Editing a nanobody against a bacterial GIY-YIG domain-containing protein

The target is a bacterial GIY-YIG domain-containing protein: MRRYTYYIYILASPSGTLYIGVTNHLRRRVWQHKMKLIEGFTKKYNCTRLVYYEEFHDINEAIRREKQLKNWSRKKKEILIAQMNSEWIDIAQDIWPVR

The starting nanobody, numbered sequentially rather than by an antibody scheme, is: QVQLVESGGGLVQPGGSLRLSCVASGFSLSTPIAYVMGWFRQAPGKEREGLSRINIGIDGFTSYSDSVKGRFTISRDNAKNTVYLQMNSLKPEDTAVYYCARSSLASFNPEDYNYWGQGTQVTVSS

Predicted structure:
Amino acid sequence: MRRYTYYIYILASPSGTLYIGVTNHLRRRVWQHKMKLIEGFTKKYNCTRLVYYEEFHDINEAIRREKQLKNWSRKKKEILIAQMNSEWIDIAQDIWPVR
Amino acid sequence: QVQLVESGGGLVQPGGSLRLSCVASGFSLSTPIAYVMGWFRQAPGKEREGLSRINIGIDGFTSYSDSVKGRFTISRDNAKNTVYLQMNSLKPEDTAVYYCARSSLASFNPEDYNYWGQGTQVTVSS
Repeated sequence: MRRYTYYIYILASPSGTLYIGVTNHLRRRVWQHKMKLIEGFTKKYNCTRLVYYEEFHDINEAIRREKQLKNWSRKKKEILIAQMNSEWIDIAQDIWPVR
Repeated sequence: QVQLVESGGGLVQPGGSLRLSCVASGFSLSTPIAYVMGWFRQAPGKEREGLSRINIGIDGFTSYSDSVKGRFTISRDNAKNTVYLQMNSLKPEDTAVYYCARSSLASFNPEDYNYWGQGTQVTVSS
């Protein structure tokens, strides 16, 4: 049986503007944001640096987590990101395949 | 320096329950420094499989693999520096060596975990 994997992810702009999304294909979605292929918030505010993500095997858990995080204050989101990525390094290289 | 020690494994009949413990040393579950603790298992001839994870630090968020959701519960006791896996409704397919692990990423992928315990055997058989 094929296992489906879902991710919540947080992108940051150079000025620190945050975007939270959910996807079933993290590498492709981050690449699309970096290439400005998705209309909307991340293109407008240049949110292309992947600063945080969480893996899920249940889409409903991922959606609930996304909604929870979107309701958090900016400060609480910063604390979450800093826990795993204190320098806000673009961690997209950790998800790119090596061909 | 960092050590994880699992215990609580054993032989149990189908439908039974076990509680695994993972005692941490060299770091604290009460620290503001964030990390993820996870439970994994590996049956003979199979790849190591992520079962559950808990975010340590800010919010204690837990998540489960679909294979164990509803039957297994991850929890922690910061005072005892211990993470638990409560396993209910055990099946013969749950027979494996169970591992506790630590990562900086909220992941079910074993390759993302940097510190591992030695494992504890769980056998579900009549």

Every structure and binding outcome here is predicted, and none is measured.

Round 1 changes the binder's Phe108 to Lys, in CDR3. With this edit built in, the target is predicted to find the nanobody a far looser partner. Phe108 rests against the target's Glu55 and His57, and its backbone hydrogen bonds to that glutamate. The lysine variant has no reliable placement, so a flexible, charged chain seems a poor substitute for the ring. The starting design remains the template, the best design so far, on which each new edit is made.

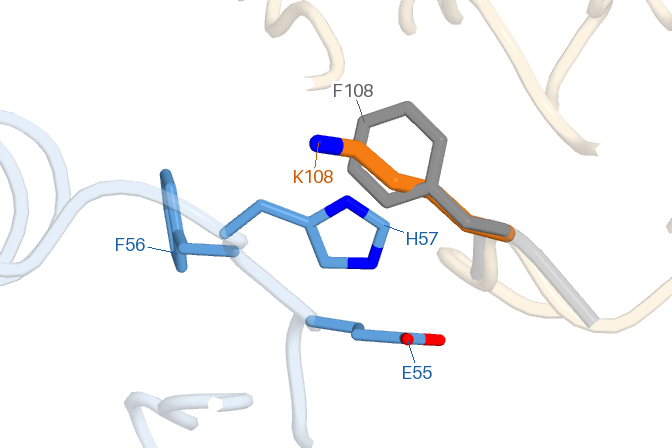
Phe108 to Lys is laid onto the template's pose beside target Glu55, Phe56 and His57, with the old side chain gray, the new one orange and the target's residues blue. Here and below, any dashes link polar atoms that lie close in one sampled model; the text follows the consensus of the predictions, so the two can differ.

Round 2 combines Tyr35 to Phe in CDR1 with Ile58 to Val in CDR2. Following these edits, predicted binding is enhanced. Tyr35 has no steady contact, whereas Phe35 grazes the target's Gln83. Ile58 lies against target Lys76, Ile79 and Leu80, and the smaller valine trades the lysine for target Trp72. Elsewhere, the backbone of binder Tyr64 gains a hydrogen bond to target Glu61, although binder Lys69 comes near the like-charged target Arg64. Neither edit can be credited alone, and both enter the template.

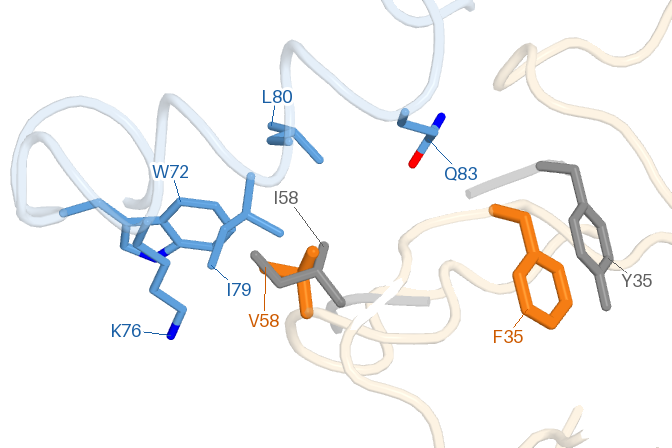
Tyr35 to Phe and Ile58 to Val are shown with target Trp72, Lys76, Ile79, Leu80 and Gln83.

Round 3 pairs Arg53 to His with Phe61 to Gln, both in CDR2. As a variant of the template, this is expected to be a far weaker binder. Arg53 hydrogen bonds to the backbone of target Glu55, and Phe61 sits against target Phe56 and Arg65. The variant finds no dependable fit. Histidine may be too short or glutamine too polar, but their effects cannot be separated. Neither is kept.

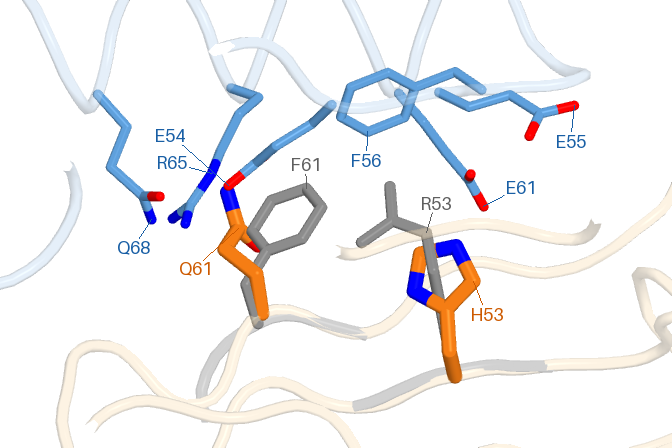
Arg53 to His and Phe61 to Gln are laid onto the template's pose among target Glu54, Glu55, Phe56, Glu61, Arg65 and Gln68.

Round 4 tries Phe108 to Leu in CDR3. On this prediction, binding would be far weaker. Leucine is still hydrophobic, yet no convincing complex forms. This template appears to depend on the way the ring lies against target Glu55 and His57, and it keeps Phe108.

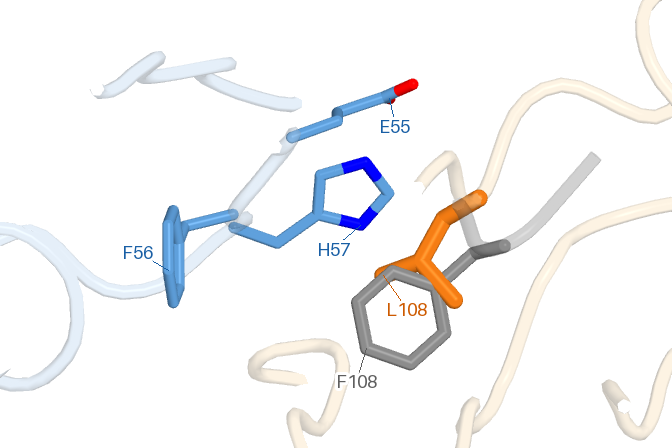
Phe108 to Leu is shown with target Glu55, Phe56 and His57.

Round 5 changes Ser104 to Lys in CDR3. The variant brings no real gain or loss in predicted binding. Both residues hydrogen bond to target Gln83 through their backbone, which probably explains why the side chain matters little. The bond from binder Tyr64 to target Glu61 disappears without evident cost. The template is unchanged.

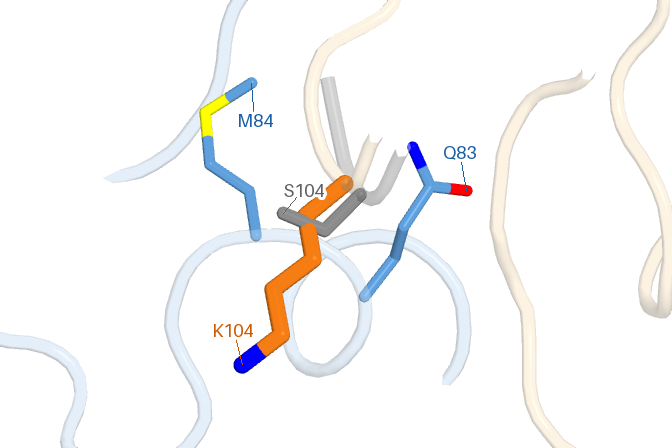
Ser104 to Lys is shown with target Gln83 and Met84.

Round 6 takes Asp59 to Ser in CDR2. If this edit is made, the target is expected to hold the binder far more loosely. Asp59 forms a salt bridge with target Arg65 and leans on target Trp72, while the serine variant cannot be placed with any certainty. A short, neutral side chain cannot pair its charge with arginine, which is a likely cause. Asp59 stays.

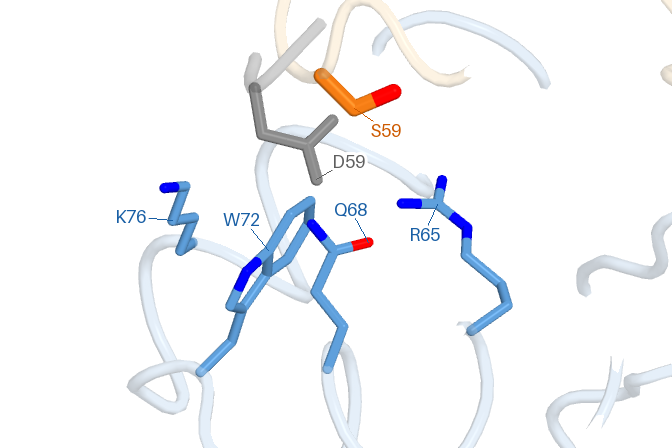
Asp59 to Ser is shown with target Arg65, Gln68, Trp72 and Lys76.

Round 7 changes Asn55 to Gln in CDR2. Following this edit, modelled binding is greatly enhanced. Asparagine hydrogen bonds to Glu54 on a target strand, whereas glutamine, a methylene longer, bonds to Gln83 on a target helix. The backbones of binder Phe35 and Val58 gain hydrogen bonds to target Gln83 and Lys76, respectively, while binder Ser107 exchanges its hydrogen bond to target Glu55 for simple packing. The longer amide may seat the loops better against the helix. Gln55 joins the template.

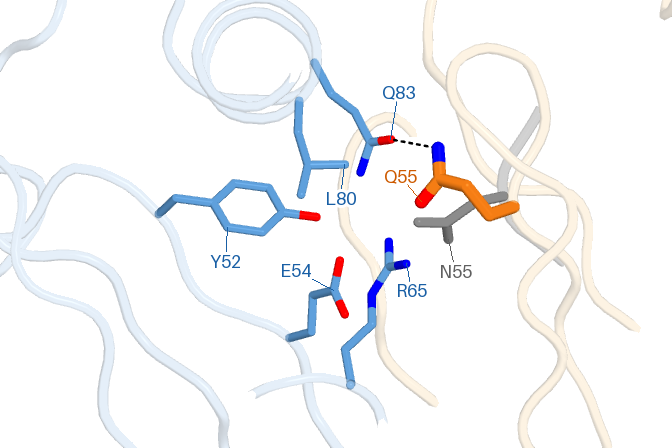
Asn55 to Gln is shown with target Tyr52, Glu54, Arg65, Leu80 and Gln83.

Round 8 tries Val58 to Glu in CDR2. Set against the template, this variant is a far weaker predicted binder. Val58 now nestles against target Trp72, Lys76 and Ile79, and glutamate leaves the complex without a settled arrangement. Despite the nearby lysine, this largely nonpolar patch probably accommodates a carboxylate poorly. The edit is dropped.

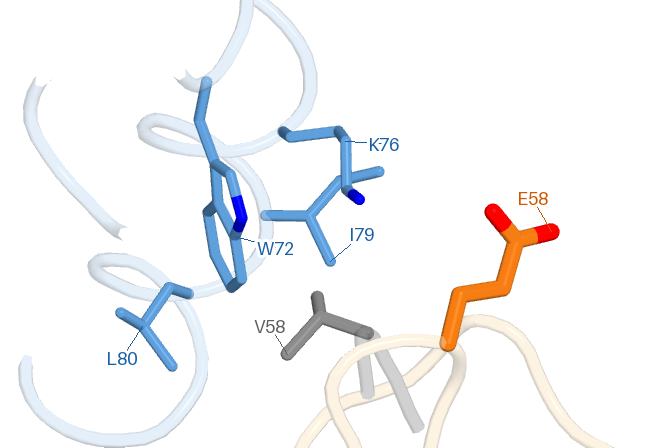
Val58 to Glu is shown with target Trp72, Lys76, Ile79 and Leu80.

Round 9 combines Ser104 to Pro and Ser107 to Ala in CDR3. By this prediction, the pair would leave binding much as it is. Pro104 keeps the backbone hydrogen bond to target Gln83, Ala107 still touches target Glu55, and binder Phe61 adds contact with target Arg64. Neither serine hydroxyl seems essential here. The template stays as it is.

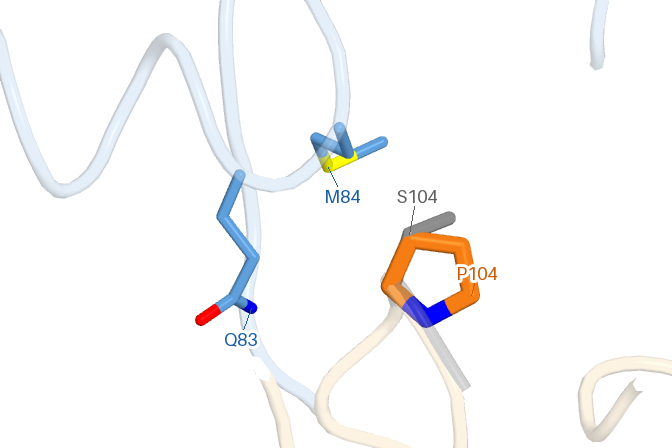
Ser104 to Pro is shown with target Gln83 and Met84.

Round 10 changes Thr62 to Val in CDR2. The variant is computed to bind about as well as the template. Both residues only brush target Glu61, so replacing a hydroxyl with a methyl group presumably alters little at the interface. Thr62 is retained.

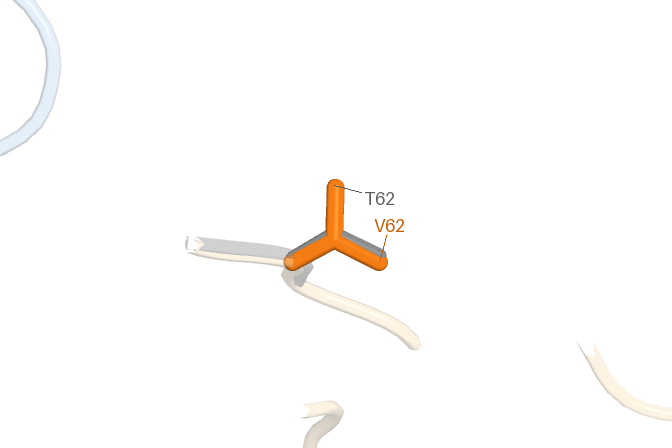
Thr62 to Val is shown with no target residue close enough to draw.

Round 11 takes Val36 to Ala in CDR1. With this edit, the target is predicted to find the nanobody a much looser partner. Val36 makes only glancing contact with target Gln83, yet the alanine variant has no trustworthy binding position. The contacts do not explain this, though valine may support the binder's own structure. Val36 stays.

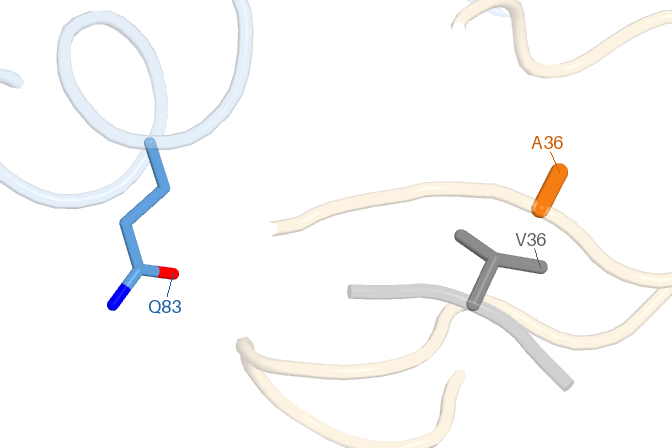
Val36 to Ala is shown with target Gln83.

Round 12 applies Phe108 to Leu to the current template. Following the edit, predicted binding is essentially unaltered. Leucine keeps contact with target His57 but loses those with target Glu55, which now hydrogen bonds to binder Asn109 and lies near the like-charged binder Asp112. Binder Phe61 gains contact with target Arg64, and binder Ser63 leaves target Phe56. The templates here and in round 4 differ only by Asn55 to Gln, so that edit appears to make the ring dispensable: an edit's effect depends on its background. With nothing gained, Phe108 remains.

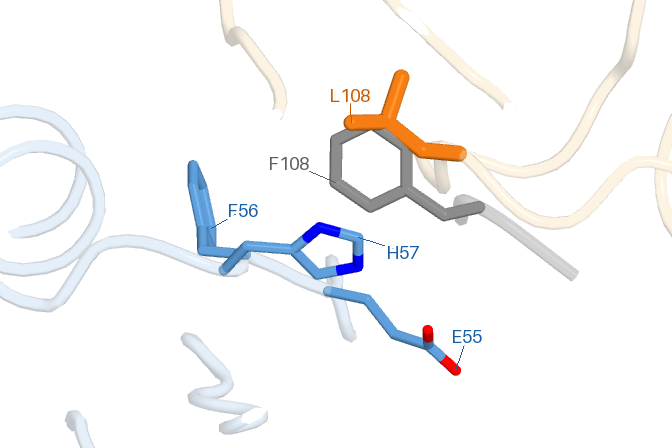
Phe108 to Leu is shown beside target Glu55, Phe56 and His57.

Round 13 changes Ser107 to Asn in CDR3. As a variant of the template, it is predicted to be a stronger binder. Asparagine rests on target Glu55 as serine does, and the differences lie elsewhere. New hydrogen bonds join binder Gln55 to target Arg65, the backbone of binder Asp66 to target His57, and binder Asn109 to target Glu55, which loses its bond to the binder's Phe108 backbone. The benefit may therefore come from a small resettling of the interface. Asn107 enters the template.

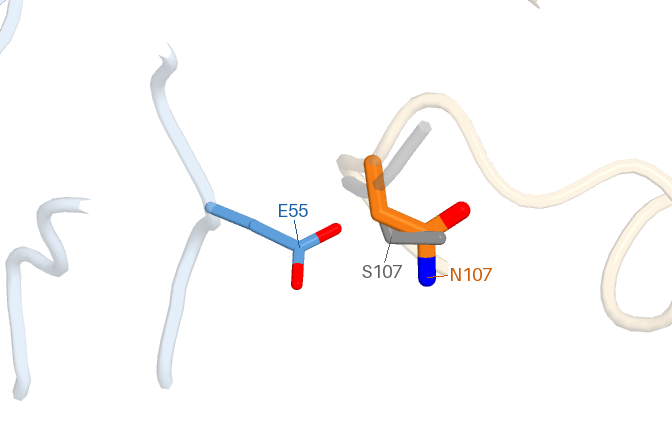
Ser107 to Asn is shown with target Glu55.

Round 14 tries Phe35 to Ser in CDR1. On this prediction, the edit would weaken binding greatly. Phe35 hydrogen bonds to target Gln83 through its backbone, which serine could also do, yet no well-defined complex emerges. That contact cannot account for the loss, and an aromatic ring may instead help shape the loop. Phe35 is kept.

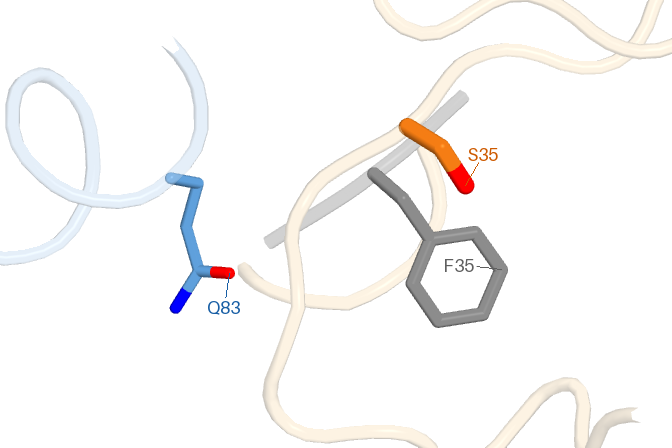
Phe35 to Ser is shown with target Gln83.

Round 15 changes Val58 to Asn in CDR2. The variant is one to drop, with far worse predicted binding. Valine lies against target Trp72 and Ile79, its backbone bonded to target Lys76, while asparagine yields no reliable fit. Together with the glutamate result, this suggests that the patch disfavors polar side chains, charged or not.

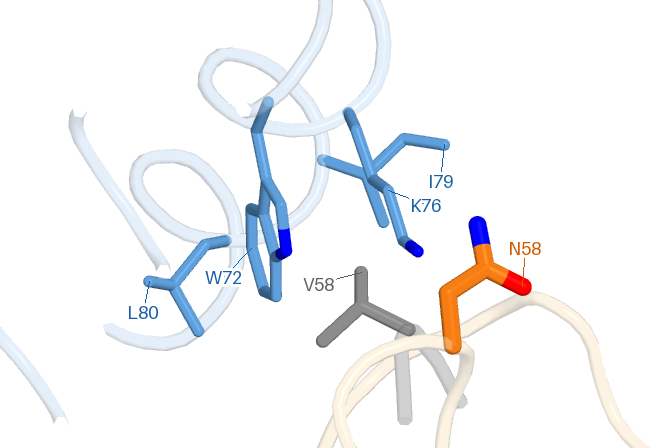
Val58 to Asn is laid onto the template's pose beside target Trp72, Lys76, Ile79 and Leu80.

Round 16 takes Phe61 to Met in CDR2. If this edit is introduced, the target is expected to hold the binder far less tightly. Phe61 fits against target Phe56, Arg64 and Arg65, and the methionine variant has no clear docking position. A flat ring probably suits these aromatic and arginine neighbors better than a flexible chain does. Phe61 stays.

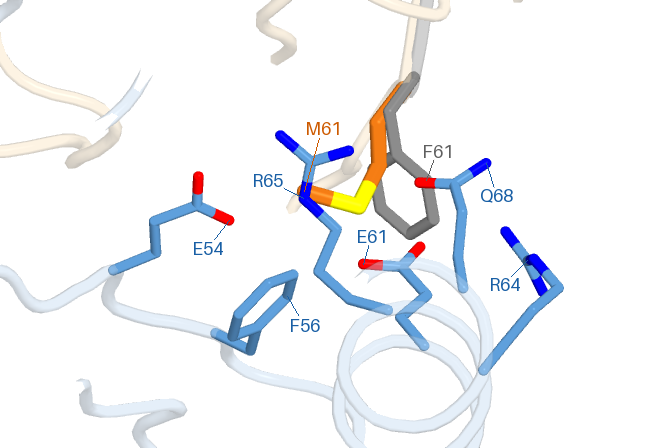
Phe61 to Met is laid onto the template's pose among target Glu54, Phe56, Glu61, Arg64, Arg65 and Gln68.

The best design overall carries Tyr35 to Phe, Asn55 to Gln, Ile58 to Val and Ser107 to Asn. It is predicted to bind far better than the start, through a well-defined interface. Its sequence is: QVQLVESGGGLVQPGGSLRLSCVASGFSLSTPIAFVMGWFRQAPGKEREGLSRIQIGVDGFTSYSDSVKGRFTISRDNAKNTVYLQMNSLKPEDTAVYYCARSSLANFNPEDYNYWGQGTQVTVSS

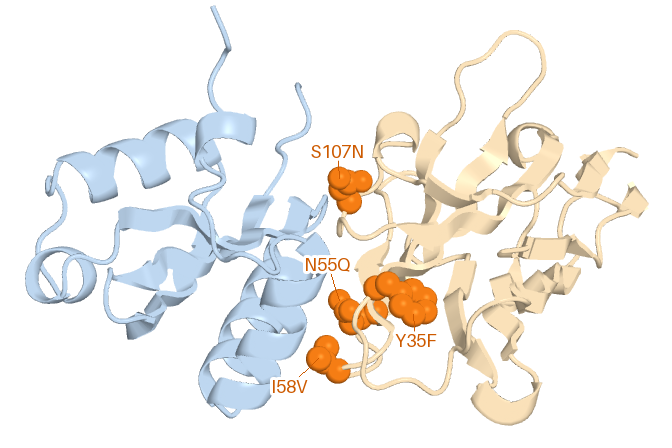
The whole final complex is shown with the target pale blue, the binder pale orange and the side chains that differ from the start as orange spheres.

The predictions favor a binder whose CDR2 matches the target's helices. That means a branched hydrophobic residue at binder position 58 against target Trp72 and Ile79, an acidic Asp59 opposite target Arg65, an aromatic Phe61 beside target Phe56 and Arg65, and Gln55 reaching target Arg65 and Gln83. Along the target strand, binder Arg53, Ala106 and Asn109 hydrogen bond to target Glu55, and asparagine is preferred to serine at binder position 107. The framework adds complementary charges, with binder Asp66 facing target Arg3 and binder Lys69 facing target Asp58 and Glu61.

Within the binder, the predictions disfavor polar residues at 58, losing the charge at 59 or the ring at 61, and small side chains at 35 or 36, however slight their contacts look. Phenylalanine is the safest choice at 108, with leucine tolerated only once Gln55 is present. Positions 62 and 104 accept the substitutions tried but gain nothing from them.